# Mutations in a minibinder against a histidine phosphatase family protein

The most distinctive residue of this site is a histidine, the one that gives the target, a histidine phosphatase family protein, its name. Every structure and binding outcome described here is computed, and nothing has been measured.

Target sequence: MTTICLVRHGETDWNLLGKIQGKTDIPLNDTGRKQADECGAYLNADDYDILISSPMKRAKETAEIINSYLNLPVIEMADFAERAFGDGEGLTLEERIKKYPDGNYPNQEEREDFNNRVMTGIKKVCDAYPNERVLLVAHGAVIGMILSNLSNGEIGSGKTKLMNACISNIHFEEDQWEIKDYNQVRHLSSFAEKGSI

Starting minibinder, 87 residues: GIFEFEIDGVEYEFDAEVRHLSSDDSDYVLDDLRALLRGEKPEAISGFRDFVLSLKADGYQVDVADELLDDPLNLIEVLYELVGDDD

Computed backbone of the complex, before any changes:
Amino acid sequence: MTTICLVRHGETDWNLLGKIQGKTDIPLNDTGRKQADECGAYLNADDYDILISSPMKRAKETAEIINSYLNLPVIEMADFAERAFGDGEGLTLEERIKKYPDGNYPNQEEREDFNNRVMTGIKKVCDAYPNERVLLVAHGAVIGMILSNLSNGEIGSGKTKLMNACISNIHFEEDQWEIKDYNQVRHLSSFAEKGSI
Amino acid sequence: GIFEFEIDGVEYEFDAEVRHLSSDDSDYVLDDLRALLRGEKPEAISGFRDFVLSLKADGYQVDVADELLDDPLNLIEVLYELVGDDD
């Protein structure tokens, strides 16, 4: 059995400003570092065997802060880098609506290519770590794509707003995936009881 | 909390705990919101507006004044913040 605890990176200034990031390598802001710290304090080192991170700064720094608590072996996998959004990167939602109303950004990574890259990465993890408990730090579109594939489209991409530093747990057993939970934020002080939406 | 609503015969369910919006007629809810942007479902605007107002009435913080939700761009920005991918 392989278990994967998926963590979306902490907040960046572009998350706060509503600017799509993609492959633009924006670092964590102060809130994002606090969120990563809260993840690390919440997670238990005895529950995990390995930490895998996207190579992008925001994911890598999130992983490094978490790992100051857990002291796990660390591997970077480019398979889990965020989707490239091409000419959409750096634009707010209003700017994207006005400039690209059909949601197609020149030079974006095609959805099928992105899907294949991410799900190949998941297969590599299961093949390499068939009896390991994996902590995987990545991005909103990456985690959304994973959840969508594993739920036949019921959860994830286009239906679920994955919060910064949220936790989602997926288990692979007997050639089947199970989504145990998703978008968990109870460890985060950033999200009030009936909080900001 | 769970919020259920219907627009033009399509049933929607929003689970605020996990920020998840589903419908019985679509496999990809974001496409429904994009149809609003293109003006393809003008009758749905009031339905989604009423949903956002019900969130506010139940105590959820939405950073747009009620009267601004009559503007489709403001409404769509709020809806994207509820269910959109902004990474």

At the outset, the binder's third strand pairs with target Lys159 and Lys161, and its third helix lies against target Leu93, Glu94 and Ile97. Each candidate is compared with the parent sequence, the best design up to that point.

## E77L+V83I

E77L+V83I scores above the starting design and becomes the parent sequence. In the third helix, binder Glu77 sits beside the like-charged target Glu94, whereas Leu77 packs against both Glu94 and Leu93, plausibly trading repulsion for nonpolar contact. Binder Ile83 forms a backbone hydrogen bond with target Lys161, which valine only grazes. Either mutation could account for the gain.

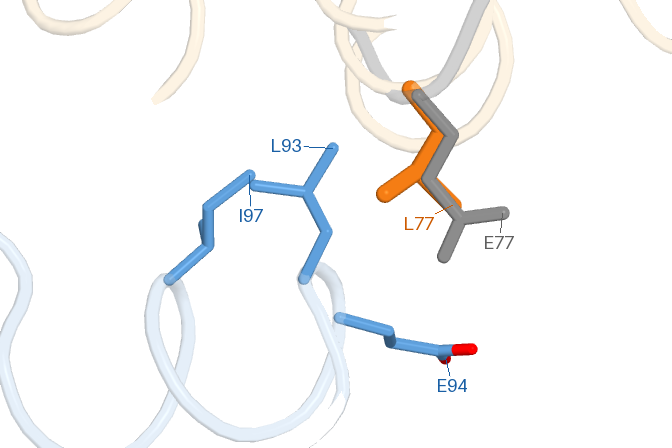
E77L, with the old side chain in gray, the new one in orange, and target Leu93, Glu94 and Ile97 in blue. Only one of the repeated predictions is pictured each time, with dashes for its possible hydrogen bonds; a bond that most other predictions lack is treated as absent in the text.

## R19K

R19K scores below the parent sequence and is dropped. On the third strand, lysine preserves arginine's charge and its contacts with target Lys161, Met163 and Ser196, but loses target Ile197. Arginine's longer, broader side chain may fit this surface better.

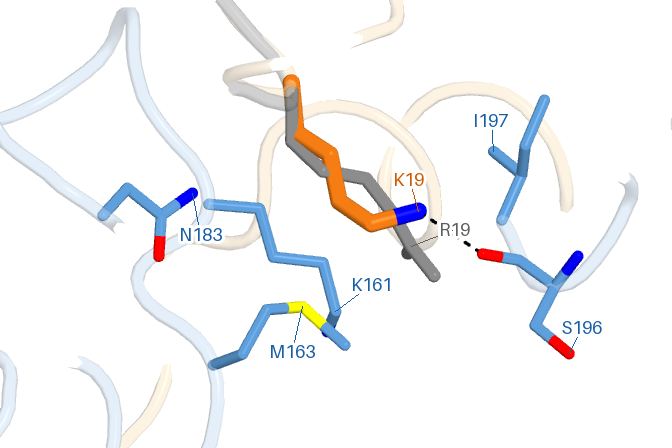
R19K beside target Lys161, Met163, Ser196 and Ile197.

## R34H+G59S

With R34H+G59S, the candidate scores far below the parent sequence, which stands. Binder Arg34, in the first helix, rests against target Asp102, while loop residue Gly59 has no stable partner. The variant cannot be placed reliably, so a lost attraction to Asp102 and a stiffened loop are only possibilities.

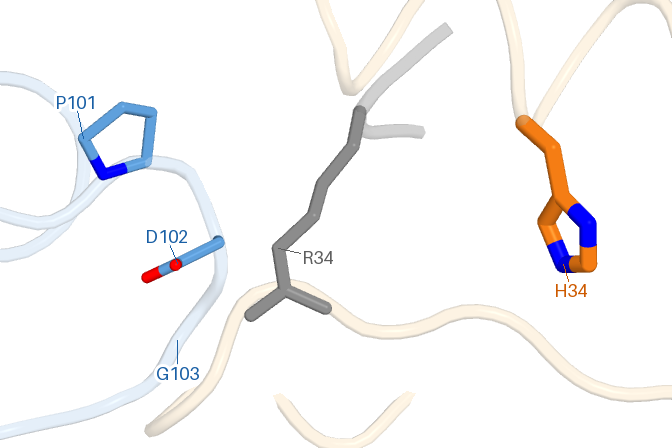
R34H laid onto the parent's pose, near target Pro101, Asp102 and Gly103.

## S26E+L73D

S26E+L73D scores far below the parent sequence and is discarded. Binder Ser26, in a loop, brushes target Lys159, and Leu73, in the third helix, skims target Glu94, Ile97 and Lys98. An aspartate near Glu94 could introduce repulsion, but no dependable complex emerges to test that reading.

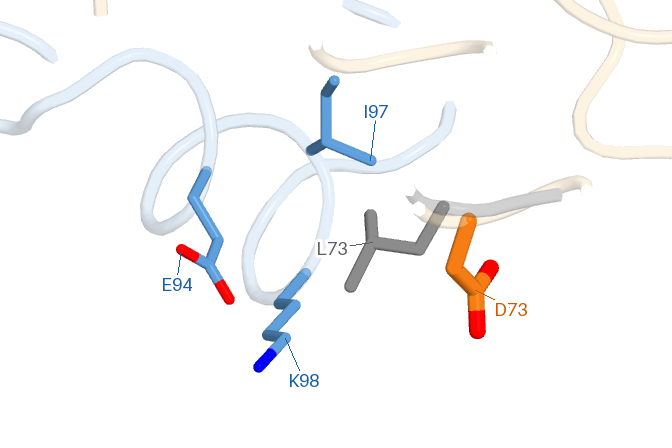
L73D laid onto the parent's pose, near target Glu94, Ile97 and Lys98.

## R19Y

The single mutation R19Y scores far below the parent sequence, so arginine stays. Binder Arg19 lies across target Lys161, Met163 and Ile197 and hydrogen-bonds to the Ser196 backbone. A rigid, neutral ring may imitate it poorly, although the variant's position is too uncertain to show how.

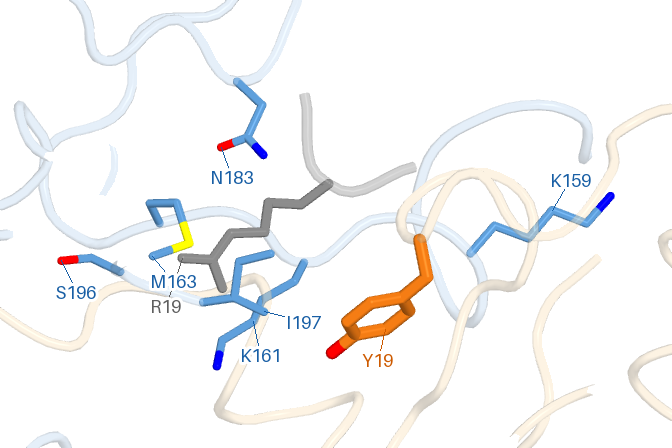
R19Y laid onto the parent's pose, among target Lys161, Met163, Ser196 and Ile197.

## V18W+I83K

V18W+I83K scores far below the parent sequence, and neither mutation is kept. Binder Val18, in a loop, contacts target Tyr182 and Asn183, while Ile83 bonds to the backbone of target Lys161. Tryptophan may crowd the first spot, or lysine may repel Lys161; without a credible complex, neither explanation can be preferred.

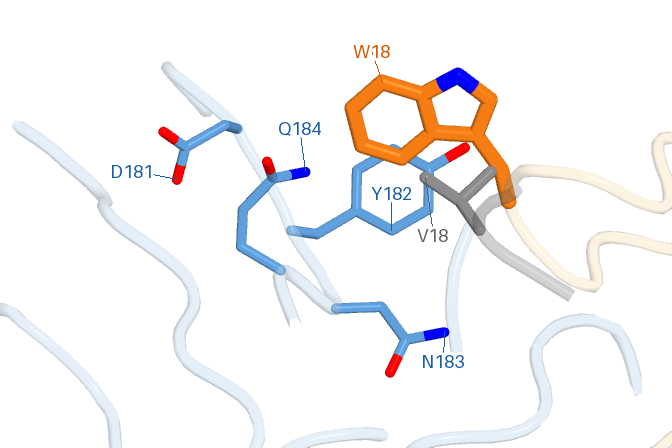
V18W beside target Asp181, Tyr182, Asn183 and Gln184.

## R19Y+G84E

R19Y+G84E scores below the parent sequence and is set aside. Binder Tyr19 retains target Lys161, Met163 and Ile197 but loses the hydrogen bond to Ser196. Loop residue Glu84, like the glycine before it, hardly reaches target Lys161. Further along the binder's tail, Asp87 gains a hydrogen bond to target His9, and Asp85 loses its salt bridge to target Arg96. The setback is smaller than for R19Y alone, suggesting that G84E partly compensates.

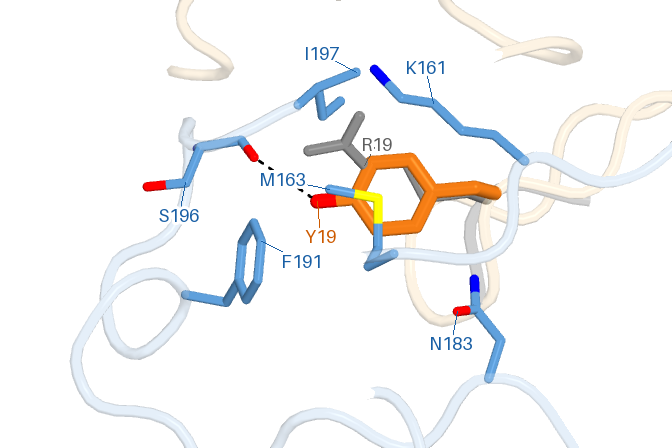
R19Y beside target Lys161, Met163, Phe191, Ser196 and Ile197.

## E17Q+H20N

E17Q+H20N scores above the parent sequence and replaces it. Binder Gln17, in a loop, gives up glutamate's salt bridge to target Arg186. On the third strand, Asn20 keeps histidine's hydrogen bond to target Thr160 and its packing with Ile155 and Tyr182, but releases Glu154 and Lys159. Elsewhere, binder Asp87 meets target Ile20, and Arg19 leaves target Ile197. These changes, mostly losses, do not explain the improvement.

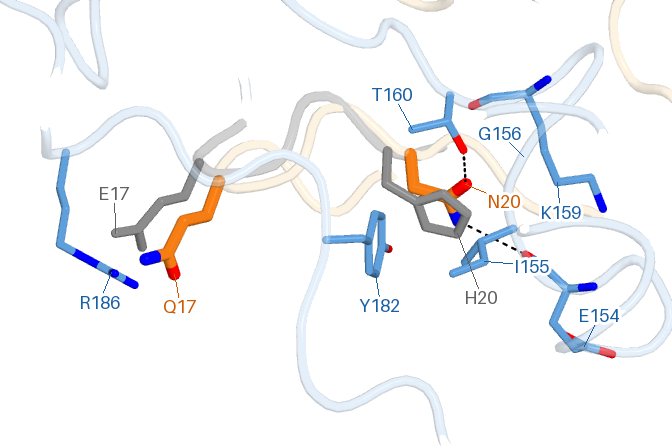
E17Q+H20N with target Glu154, Ile155, Lys159, Thr160, Tyr182 and Arg186.

## Y28Q+I83D

The candidate carrying Y28Q+I83D scores far below the parent sequence and goes no further. Binder Tyr28, in a loop, covers target Arg111, Ser157 and Gly158, and Ile83 leans on target Lys159. Both polar replacements probably sacrifice packing, though the resulting interface is unresolved.

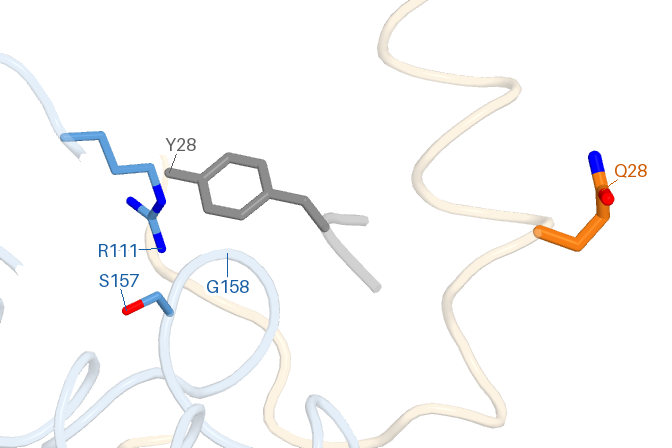
Y28Q laid onto the parent's pose, near target Arg111, Ser157 and Gly158.

## V18R

V18R scores above the parent sequence and is carried forward. Like valine, binder Arg18 packs against target Tyr182 and bonds through its backbone to Asn183. The differences arise elsewhere: binder Arg19 regains target Ile197, Asp31 forms a salt bridge with target Arg111, and Arg34 bonds to the backbone of target Asp102. Binder Leu37 and Asp87 lose target Ile97 and Ile20, respectively. The benefit may therefore be indirect, through a small change in how the binder sits.

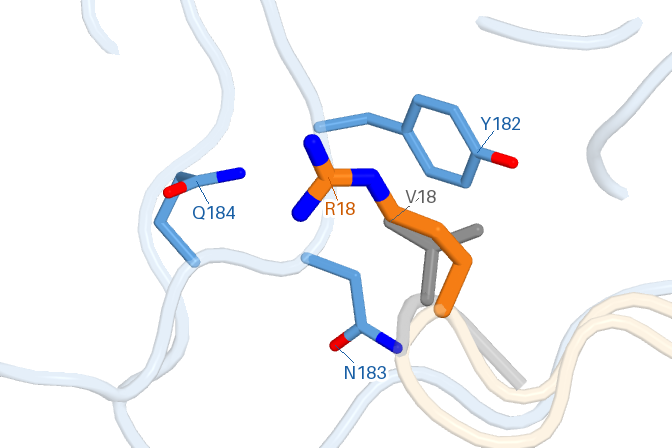
V18R beside target Tyr182, Asn183 and Gln184.

## R19W+R34P

R19W+R34P scores far below the parent sequence and is not adopted. It removes the binder arginines that face target Met163 and Ile197 on one side and Asp102 on the other, and yields no trustworthy arrangement. Tryptophan may be too bulky, and proline may disrupt the first helix.

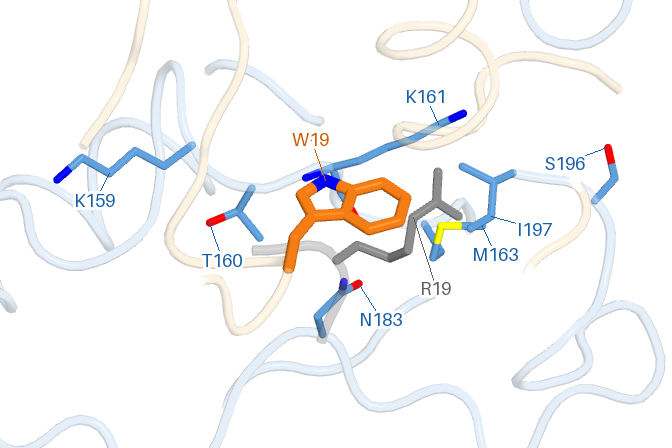
R19W laid onto the parent's pose, among target Lys161, Met163 and Ile197.

## R19L+G84Y

R19L+G84Y also scores far below the parent sequence, leaving it in place. Leucine lacks the reach of binder Arg19 across target Lys161, Met163 and Ile197, while Tyr84 puts a large ring in a loop near Lys161. Either could be responsible, since the variant has no reliable placement.

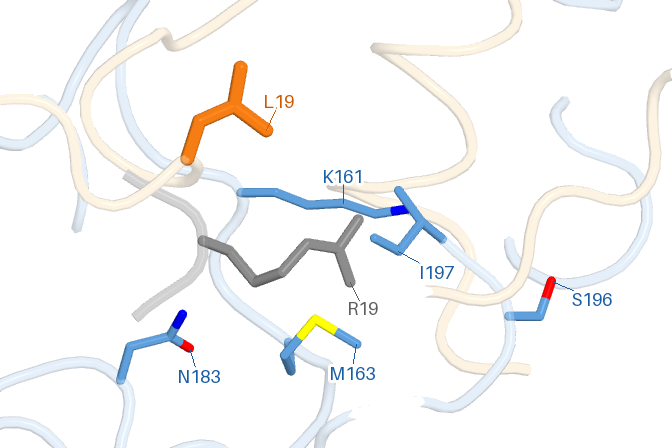
R19L laid onto the parent's pose, among target Lys161, Met163 and Ile197.

## E81L

On its own, E81L scores far below the parent sequence, so glutamate is retained. Binder Glu81, in the third helix, holds target Lys161 through a salt bridge and a backbone hydrogen bond. Leu81 loses both and contacts target Leu93 instead. The first helix also loses its salt bridge to target Arg111 and its hydrogen bond to the Asp102 backbone. Nonpolar packing apparently cannot replace the charge pairing here.

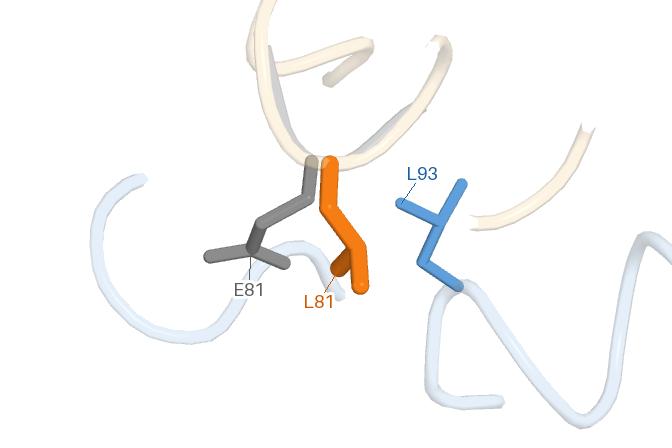
E81L near target Leu93, with the parent binder laid onto the new pose.

## Y28D+I83L

Y28D+I83L scores below the parent sequence and is dropped. Binder Asp28 loses tyrosine's packing against target Arg111, Ser157 and Gly158, and the neighboring Ser26, Val29 and Leu30 lose backbone hydrogen bonds to target Gly158 or Lys159. Binder Leu83 keeps target Lys159 and adds a backbone bond to Lys161, making position 28 the likelier cause.

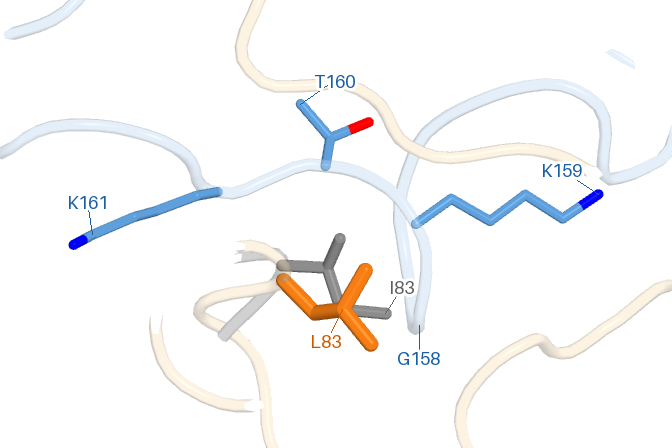
I83L beside target Gly158, Lys159, Thr160 and Lys161.

## L21E+D86Y

Together, L21E+D86Y scores far below the parent sequence, which is unchanged. Binder Leu21 pairs its strand backbone with target Lys159, and Asp86, in the tail, touches target Phe85 and Ala141. Glutamate might unsettle the strand, or tyrosine might crowd the tail, but the predicted complex is too doubtful to tell.

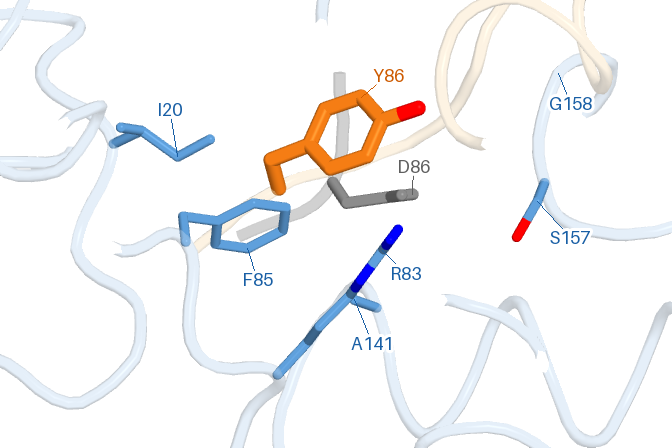
D86Y among target Ile20, Arg83, Phe85 and Ala141.

## Y28D

Y28D alone scores below the parent sequence, and tyrosine stays. Binder Asp28 only grazes target Gly158, Val29 and Leu30 again lose their backbone bonds to it, and Asp31 loses its salt bridge to target Arg111. Y28D is thus unfavorable without I83L, perhaps because the ring seats the start of the first helix against the target loop.

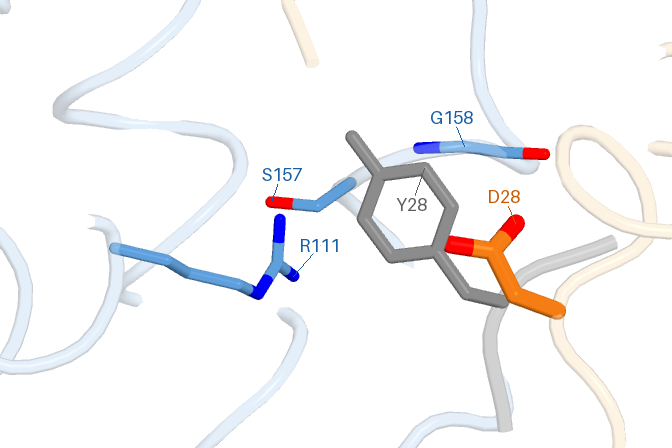
Y28D beside target Arg111, Ser157 and Gly158.

## E17Q+V18R+H20N+E77L+V83I

The best design combines these mutations. It scores far above the starting design, and its interface is predicted with confidence.

Final sequence: GIFEFEIDGVEYEFDAQRRNLSSDDSDYVLDDLRALLRGEKPEAISGFRDFVLSLKADGYQVDVADELLDDPLNLILVLYELIGDDD

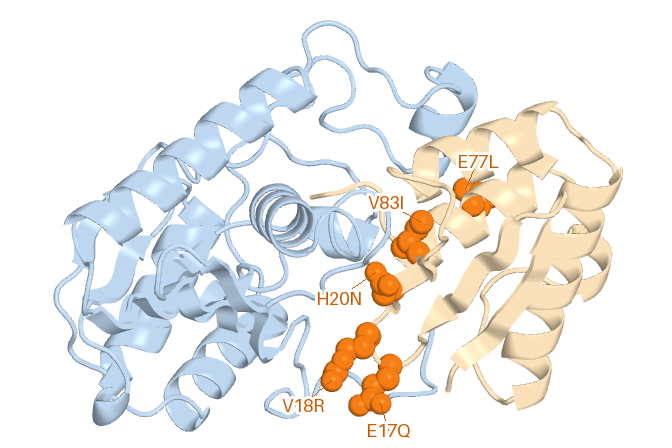
The final complex, with the target in pale blue, the binder in pale orange and the mutated side chains as orange spheres.

The predictions favor a binder that grips the target loop from Gly158 to Lys161 through backbone hydrogen bonds, notably from binder positions 19, 21, 29 and 30. Single mutations support arginine at 18 and 19, tyrosine at 28, and glutamate at 81 opposite target Lys161. Evidence from paired mutations is less specific, but fits a small amide at 20, leucine at 77 against target Leu93 and Ile97, and an aliphatic residue at 83. In the final model, binder Arg34 and Arg38 also face target Asp102, while the acidic tail meets target Arg8, His9, Arg58 and Arg96.

The predictions disfavor replacing binder Arg19, even with lysine, exchanging the ring at 28 for aspartate, or trading the charge at 81 for leucine. More tentatively, they argue against a charged residue at 83, the loss of Arg34, and acidic side chains near target Glu94.